Engineer: The target is L-threonylcarbamoyladenylate synthase from Candidatus Berkelbacteria: MLNKYIKWIKRGNILLIPFDTVWGLATDATNNIAVKKIFLIKKRPLSKPISVLMPNAKYSRGNFTYLIKYKEKPQLCPLCFSDINNFVVGERLIEKKYLIQKICVAYGRPLTATSANLSNATAIINYLDAQNFYQLIPECYKKNVMLVNSKINMSGKPSQIIDLTGDKPKKN

The starting minibinder is: MDEEKIEDIAWLVLDAIISFEKSDKGEELEKMNRKEQKKMLKKYSEKKRRKAIKKYGKEFTDKNFDKVFDEVFKQVYR

The predicted pose of the binder on its target:
């Protein structure tokens, strides 16, 4: 039931949940406190921005993250900008068949799209490894994370980045 | 090594910022300019400075903590 996930995110909390290829950490990308918690949980350098899922995103042709340049600054946490001065955001496009994209659409605001792993660790592709990651979350932040129960097995393939911010060299 | 200690100090600072923003005084930050916000948050983070001193010693912490705080503040409130 999507409603429990939406209520959880509305409270500024985090889902540990399957994406399309790996387990990820999803929260409201416009909630600055919630996004900061993700950086702390992952031990992610603040210099490495987090990509987002958009509720109005179109079909992804695979495992891609698109760098999109906006004319006006979108309303996102500063830590979700690939280049805040040029309004560049990394947007993960995920097919509507996936639960996380259904949650994003129903929630109506961008969600964070980041893998559920500590910095430099391998991707999490099954529930057992997601449980182990959950147990390592500091106790003061663990109460803000919901581990979604899912038996889905995943490819573990990292996303490829496609830069749409300017002219691209034409492939011959 | 020292990069790992500096990163840990960054996480201590980030934890302090989160704690302040969640506290009863967190809404006051919205009414402050960046200079006032930085001063308030730096004062609030002194408990984390003491924790870093206990872990890494006074010399290393005093050399690095303020620089790390300034960088974390810059990234978070950019």
């Amino acid at each position: 039931m999507l409603n429990k996930y939406i209520k959880w995110i509305k409270r500024g909390n985090i889902l540990l949940i399957p994406f399309d290829t790996v387990w990820g950490l999803a929260t409201d990308a416009t909630n600055n406190i919630a996004v900061k918690k993700i950086f702390l949980i992952k031990k992610r350098p603040l210099s490495k921005p987090i990509s987002v899922l958009m509720p109005n995103a179109k079909y992804s042709r695979g495992n891609f993250t698109y760098l999109i340049k906006y004319k006006e600054k979108p309303q996102l946490c500063p830590l979700c900008f690939s280049d805040i001065n040029n309004f560049v955001v990394g947007e993960r496009l995920i097919e509507k068949k996936y639960l996380i994209q259904k949650i994003c659409v129903a929630y109506g605001r961008p969600l964070t799209a980041t893998s559920a792993n500590l910095s430099n660790a391998t991707a999490i592709i099954n529930y057992l490894d997601a449980q182990n990651f959950y147990q390592l979350i500091p106790e003061c932040y663990k109460k803000n994370v919901m581990l979604v129960n899912s038996k889905i097995n995943m490819s573990g393939k990292p996303s490829q980045i496609i830069d749409l911010t300017g002219d691209k060299p034409k492939k011959n | 090594m020292d990069e790992e200690k500096i990163e840990d100090i960054a996480w201590l600072v980030l934890d302090a910022i989160i704690s302040f923003e969640k506290s009863d005084k967190g809404e006051e930050l919205e009414k402050m300019n960046r200079k006032e916000q930085k001063k308030m948050l730096k004062k609030y983070s002194e408990k984390k400075r003491r924790k870093a001193i206990k872990k890494y010693g006074k010399e290393f912490t005093d050399k690095n903590f303020d620089k790390v705080f300034d960088e974390v503040f810059k990234q978070v409130y950019r």

Analyst: All structures and changes in binding described here are computed, not measured.

Engineer: What do E7Q, D15E and V76F do to the starting binder?

Analyst: The variant ranks far worse, with no reliable placement on the target. Originally, Asp15 touches target Leu40 and hydrogen-bonds to Tyr141, Val76 meets target Lys36, and Glu7 has no steady partner. No single change can be blamed.

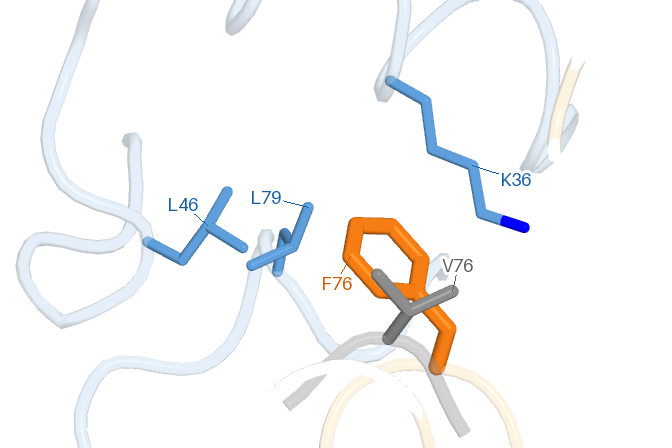
V76F near target Lys36, Leu46 and Leu79, with the old side chain gray, the new one orange and target residues blue. Dashes in these pictures mark polar contacts in a single prediction; the text counts only contacts that most of the models share.

Engineer: And E7Q with I18V and Q75K?

Analyst: This is a far better predicted binder and becomes the template. In helix 1, Gln7 reaches target Pro45, while the smaller Val18 keeps target Lys36 and Lys37 and trades Tyr141 for Leu40. In helix 4, Lys75 retains the contact with target Leu46, and Val76 gains Leu79. The helices may sit more snugly, but the credit belongs to the set.

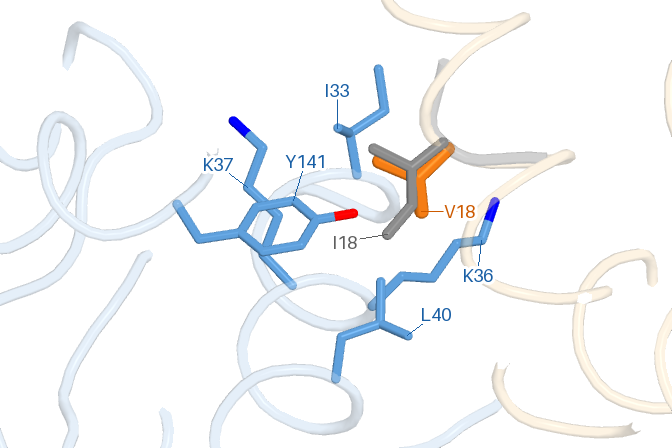
I18V among target Ile33, Lys36, Lys37, Leu40 and Tyr141.

Engineer: How about E21A, V72T and K75Q?

Analyst: Binding becomes far less likely, by the model, which finds no dependable pose. Alanine cannot make Glu21's salt bridge to target Lys36, and threonine puts a polar hydroxyl where Val72, alongside Lys75, meets the greasy target Leu46. Either could contribute.

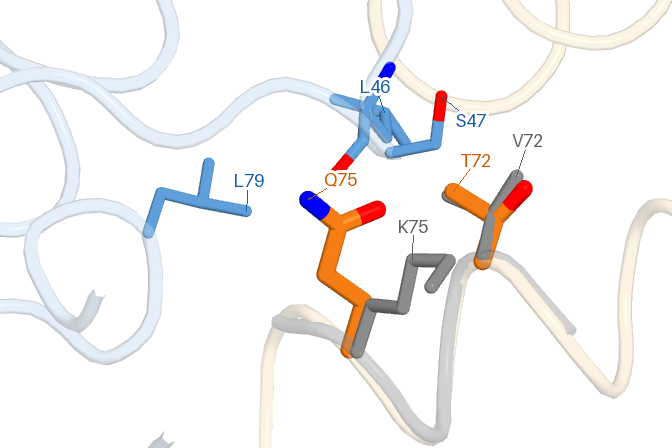
K75Q and V72T, overlaid on the earlier pose, near target Leu46, Ser47 and Leu79.

Engineer: What about V18F, V72I and R78Y?

Analyst: They give a much poorer predicted binder, with an uncertain position. In the template, Val18 nestles among target Lys36, Lys37 and Leu40, Val72 touches Leu46, and the terminal Arg78 touches Ile84. Larger side chains may crowd the valine sites.

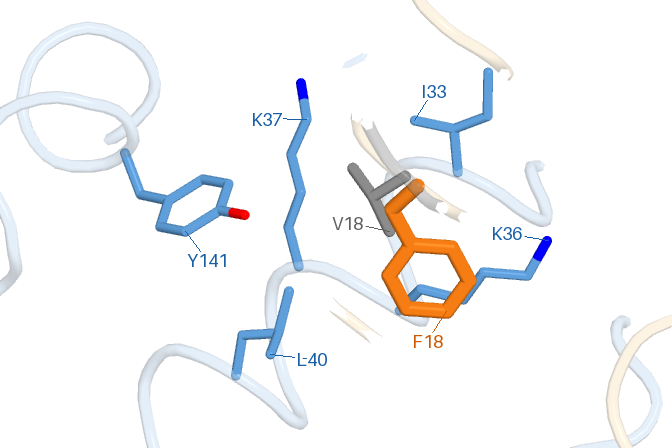
V18F, overlaid on the earlier pose, among target Ile33, Lys36, Lys37, Leu40 and Tyr141.

Engineer: What does E21Y do alone?

Analyst: It is expected to reduce affinity sharply, and the binder no longer docks convincingly. Glu21 lies against target Ile33 and pairs with Lys36. Tyrosine is bulkier and neutral, which suggests that the acid's charge, its fit or both matter here.

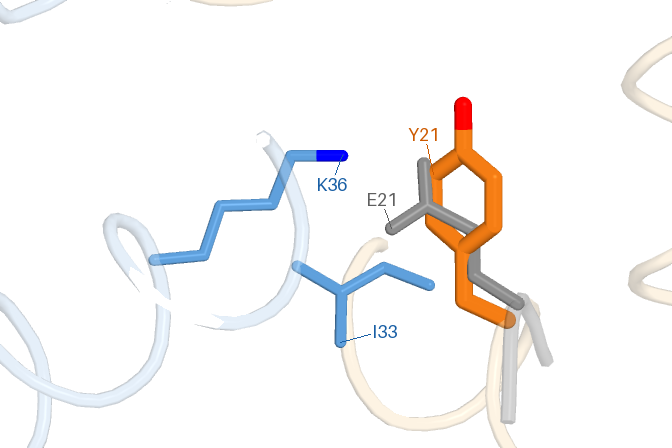
E21Y beside target Ile33 and Lys36.

Engineer: And L14M, D15K and R78Y together?

Analyst: The variant ranks worse. Met14 keeps leucine's contacts with target Lys36 and Leu40 and adds Leu46. Tyr78 keeps target Ile84, adds Lys73 and Pro78, and hydrogen-bonds to Asn85. Lys15 still touches target Leu40 but loses the bond to Tyr141. Its positive charge, near a lysine-rich target helix, may offset the gains.

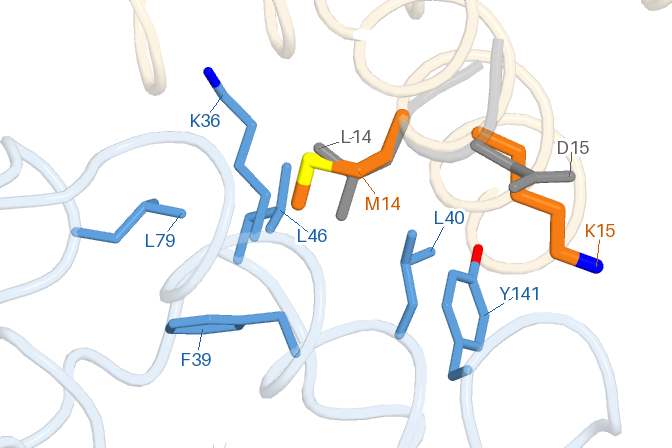
L14M and D15K near target Lys36, Phe39, Leu40, Leu46, Leu79 and Tyr141.

Engineer: What happens with W11S, V18G and R78A?

Analyst: Predicted affinity drops steeply, and no clear bound arrangement emerges. The changes strip away Trp11's ring against target Lys43 and Arg44, Val18's bulk against Lys36, Lys37 and Leu40, and Arg78's reach to Ile84. Lost packing is a plausible cause, and glycine may also loosen helix 1.

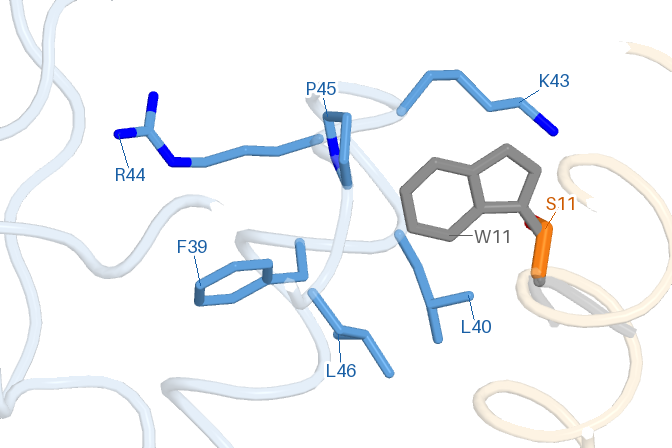
W11S, overlaid on the earlier pose, near target Phe39, Leu40, Lys43, Arg44, Pro45 and Leu46.

Engineer: How does V76F fare by itself?

Analyst: It makes a poorer predicted binder. Phe76 retains valine's contacts with target Lys36 and Leu79 and adds Pro78, but Val18 loses target Lys37 and Arg78 loses target Ile84. The ring may nudge the binder out of position, gaining locally at a cost elsewhere.

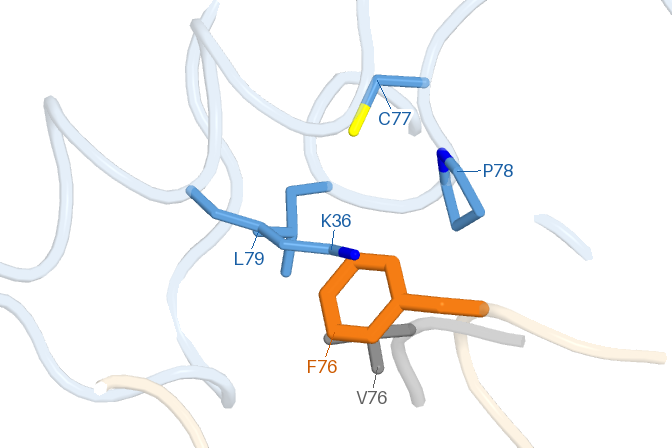
V76F beside target Lys36, Cys77, Pro78 and Leu79.

Engineer: What about L14V, V76I and R78F?

Analyst: These rank far worse, leaving the binding mode unresolved. Valine may be too short to replace Leu14 against target Lys36 and Leu40, and it favors helices less. The other changes enlarge Val76 beside target Leu79 and remove Arg78's charge near Ile84, so the cause stays open.

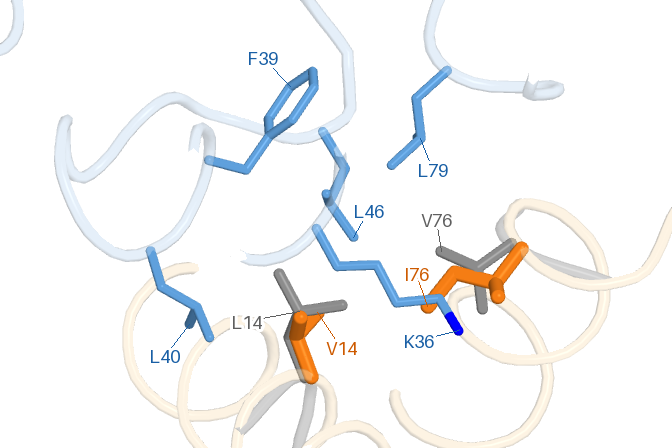
L14V and V76I near target Lys36, Phe39, Leu40, Leu46 and Leu79.

Engineer: And K22E?

Analyst: It is expected to enhance affinity, and this variant becomes the template. Lys22, on helix 1, held a positive charge close to target Lys37. Glu22 forms a salt bridge with that lysine while still touching target Ile33. Turning repulsion into attraction probably explains the gain.

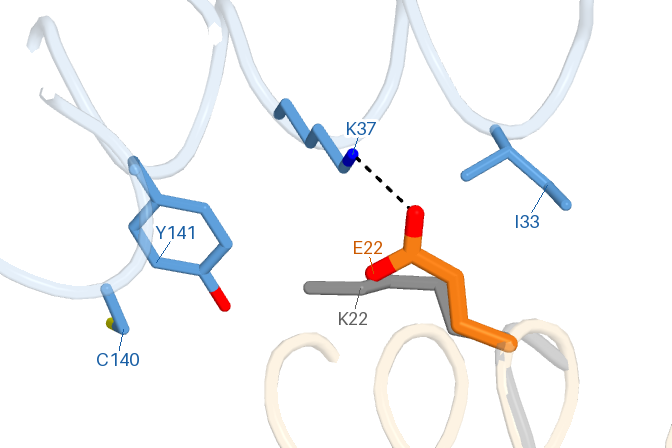
K22E near target Ile33, Lys37, Cys140 and Tyr141.

Engineer: What follows from I17L, E21R and R78N?

Analyst: The model makes this variant far less likely to bind. Arg21 still touches target Ile33, but a like charge replaces the acid that paired with Lys36. Leu17 loses isoleucine's marginal contact with that lysine. Asn78 keeps target Ile84 without the backbone hydrogen bond to Lys73. The charge reversal is a reasonable suspect, though it is not isolated.

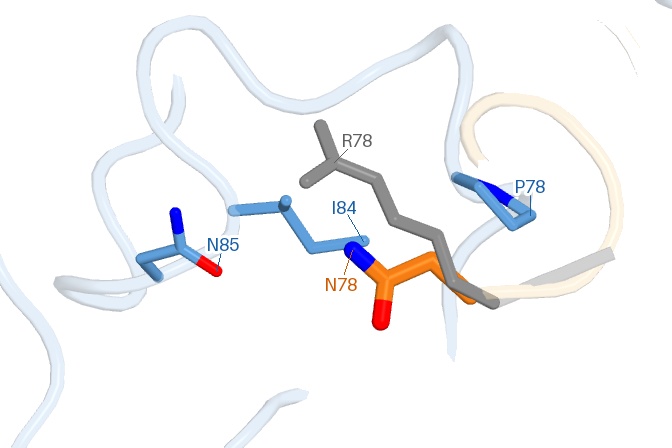
R78N beside target Pro78, Ile84 and Asn85.

Engineer: What does D15E do on its own?

Analyst: It ranks about the same, so the template keeps Asp15. The longer glutamate still touches target Leu40 but drops the hydrogen bond to Tyr141. That bond appears dispensable, at least when the negative charge remains.

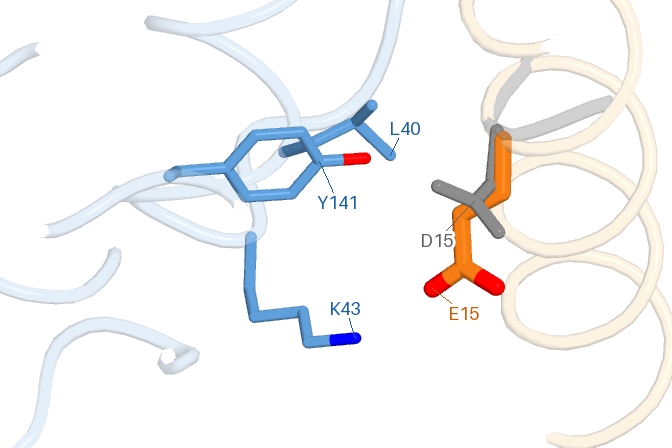
D15E near target Leu40, Lys43 and Tyr141.

Engineer: And I17F?

Analyst: Predicted binding is essentially unchanged, and Ile17 stays. It only grazes target Lys36, and Phe17 finds no steady partner, although Trp11 gains target Leu40. Position 17 seems peripheral enough to tolerate a ring.

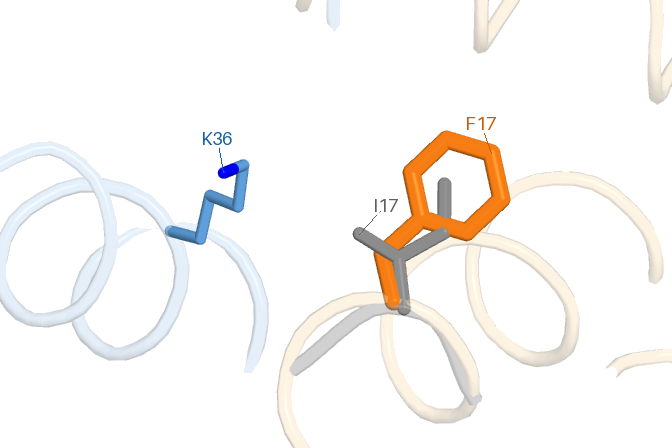
I17F near target Lys36.

Engineer: How about Q7T, L14F and E22Q?

Analyst: That is a far poorer predicted binder, with no trustworthy pose. Threonine is shorter than the Gln7 that reaches target Pro45, phenylalanine may crowd Leu14's site against Lys36 and Leu40, and neutral Gln22 cannot form the salt bridge to Lys37. Their effects cannot be separated.

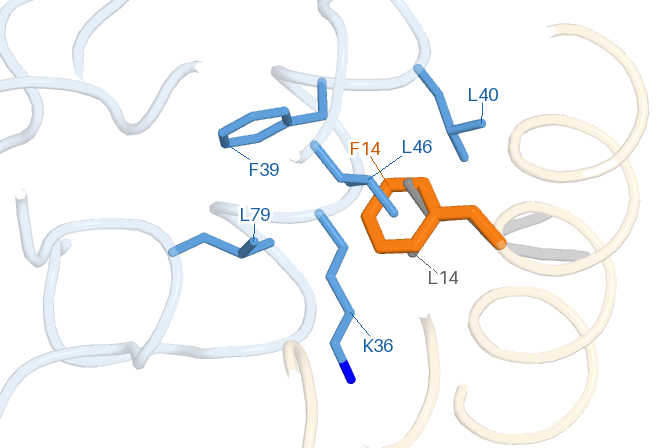
L14F among target Lys36, Phe39, Leu40, Leu46 and Leu79.

Engineer: What about E21A, K75L and R78V?

Analyst: The variant ranks worse, though it remains docked. Ala21 keeps target Ile33 but loses the salt bridge to Lys36, which Ile17 now touches more firmly. Leu75 preserves the contact with target Leu46. Val78 keeps target Ile84 and adds Pro78, but loses the backbone bond to Lys73. Nonpolar contacts seem not to repay the lost polar ones.

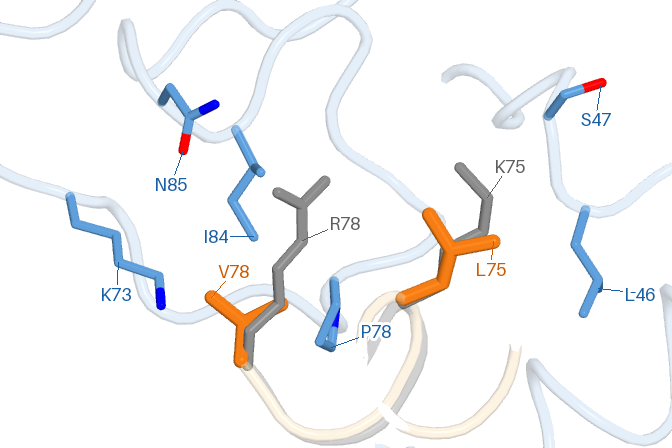
R78V and K75L near target Leu46, Ser47, Lys73, Pro78, Ile84 and Asn85.

Engineer: Which design comes out best overall?

Analyst: The template carrying E7Q, I18V, K22E and Q75K, which ranks far better than the start and has a confidently predicted interface: MDEEKIQDIAWLVLDAIVSFEESDKGEELEKMNRKEQKKMLKKYSEKKRRKAIKKYGKEFTDKNFDKVFDEVFKKVYR

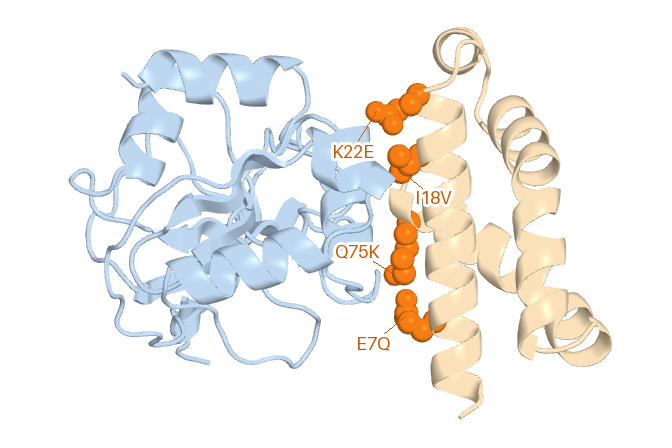
The whole final complex, with the target pale blue, the binder pale orange and side chains that differ from the start as orange spheres.

Engineer: So what does this target want from a binder?

Analyst: The predictions favor acids at binder positions 21 and 22, facing target Lys36 and Lys37, and either acid at 15. They favor modest hydrophobic side chains: Leu14 and Val18 against target Lys36 and Leu40, Val72 against Leu46, and Val76 against Lys36 and Leu79.

Along the target's loops, the favored design has Gln7 at Pro45, Trp11 at Lys43 and Arg44, Lys75 at Leu46, and Arg78 at Lys73 and Ile84. Support for these, and for positions 14, 18 and 72, comes only from combined changes.

The predictions argue against positive charge facing the target's helical lysines, aromatic rings at 21 or 76, and stripping several contacting side chains at once. Extra contacts alone do not ensure better predicted binding.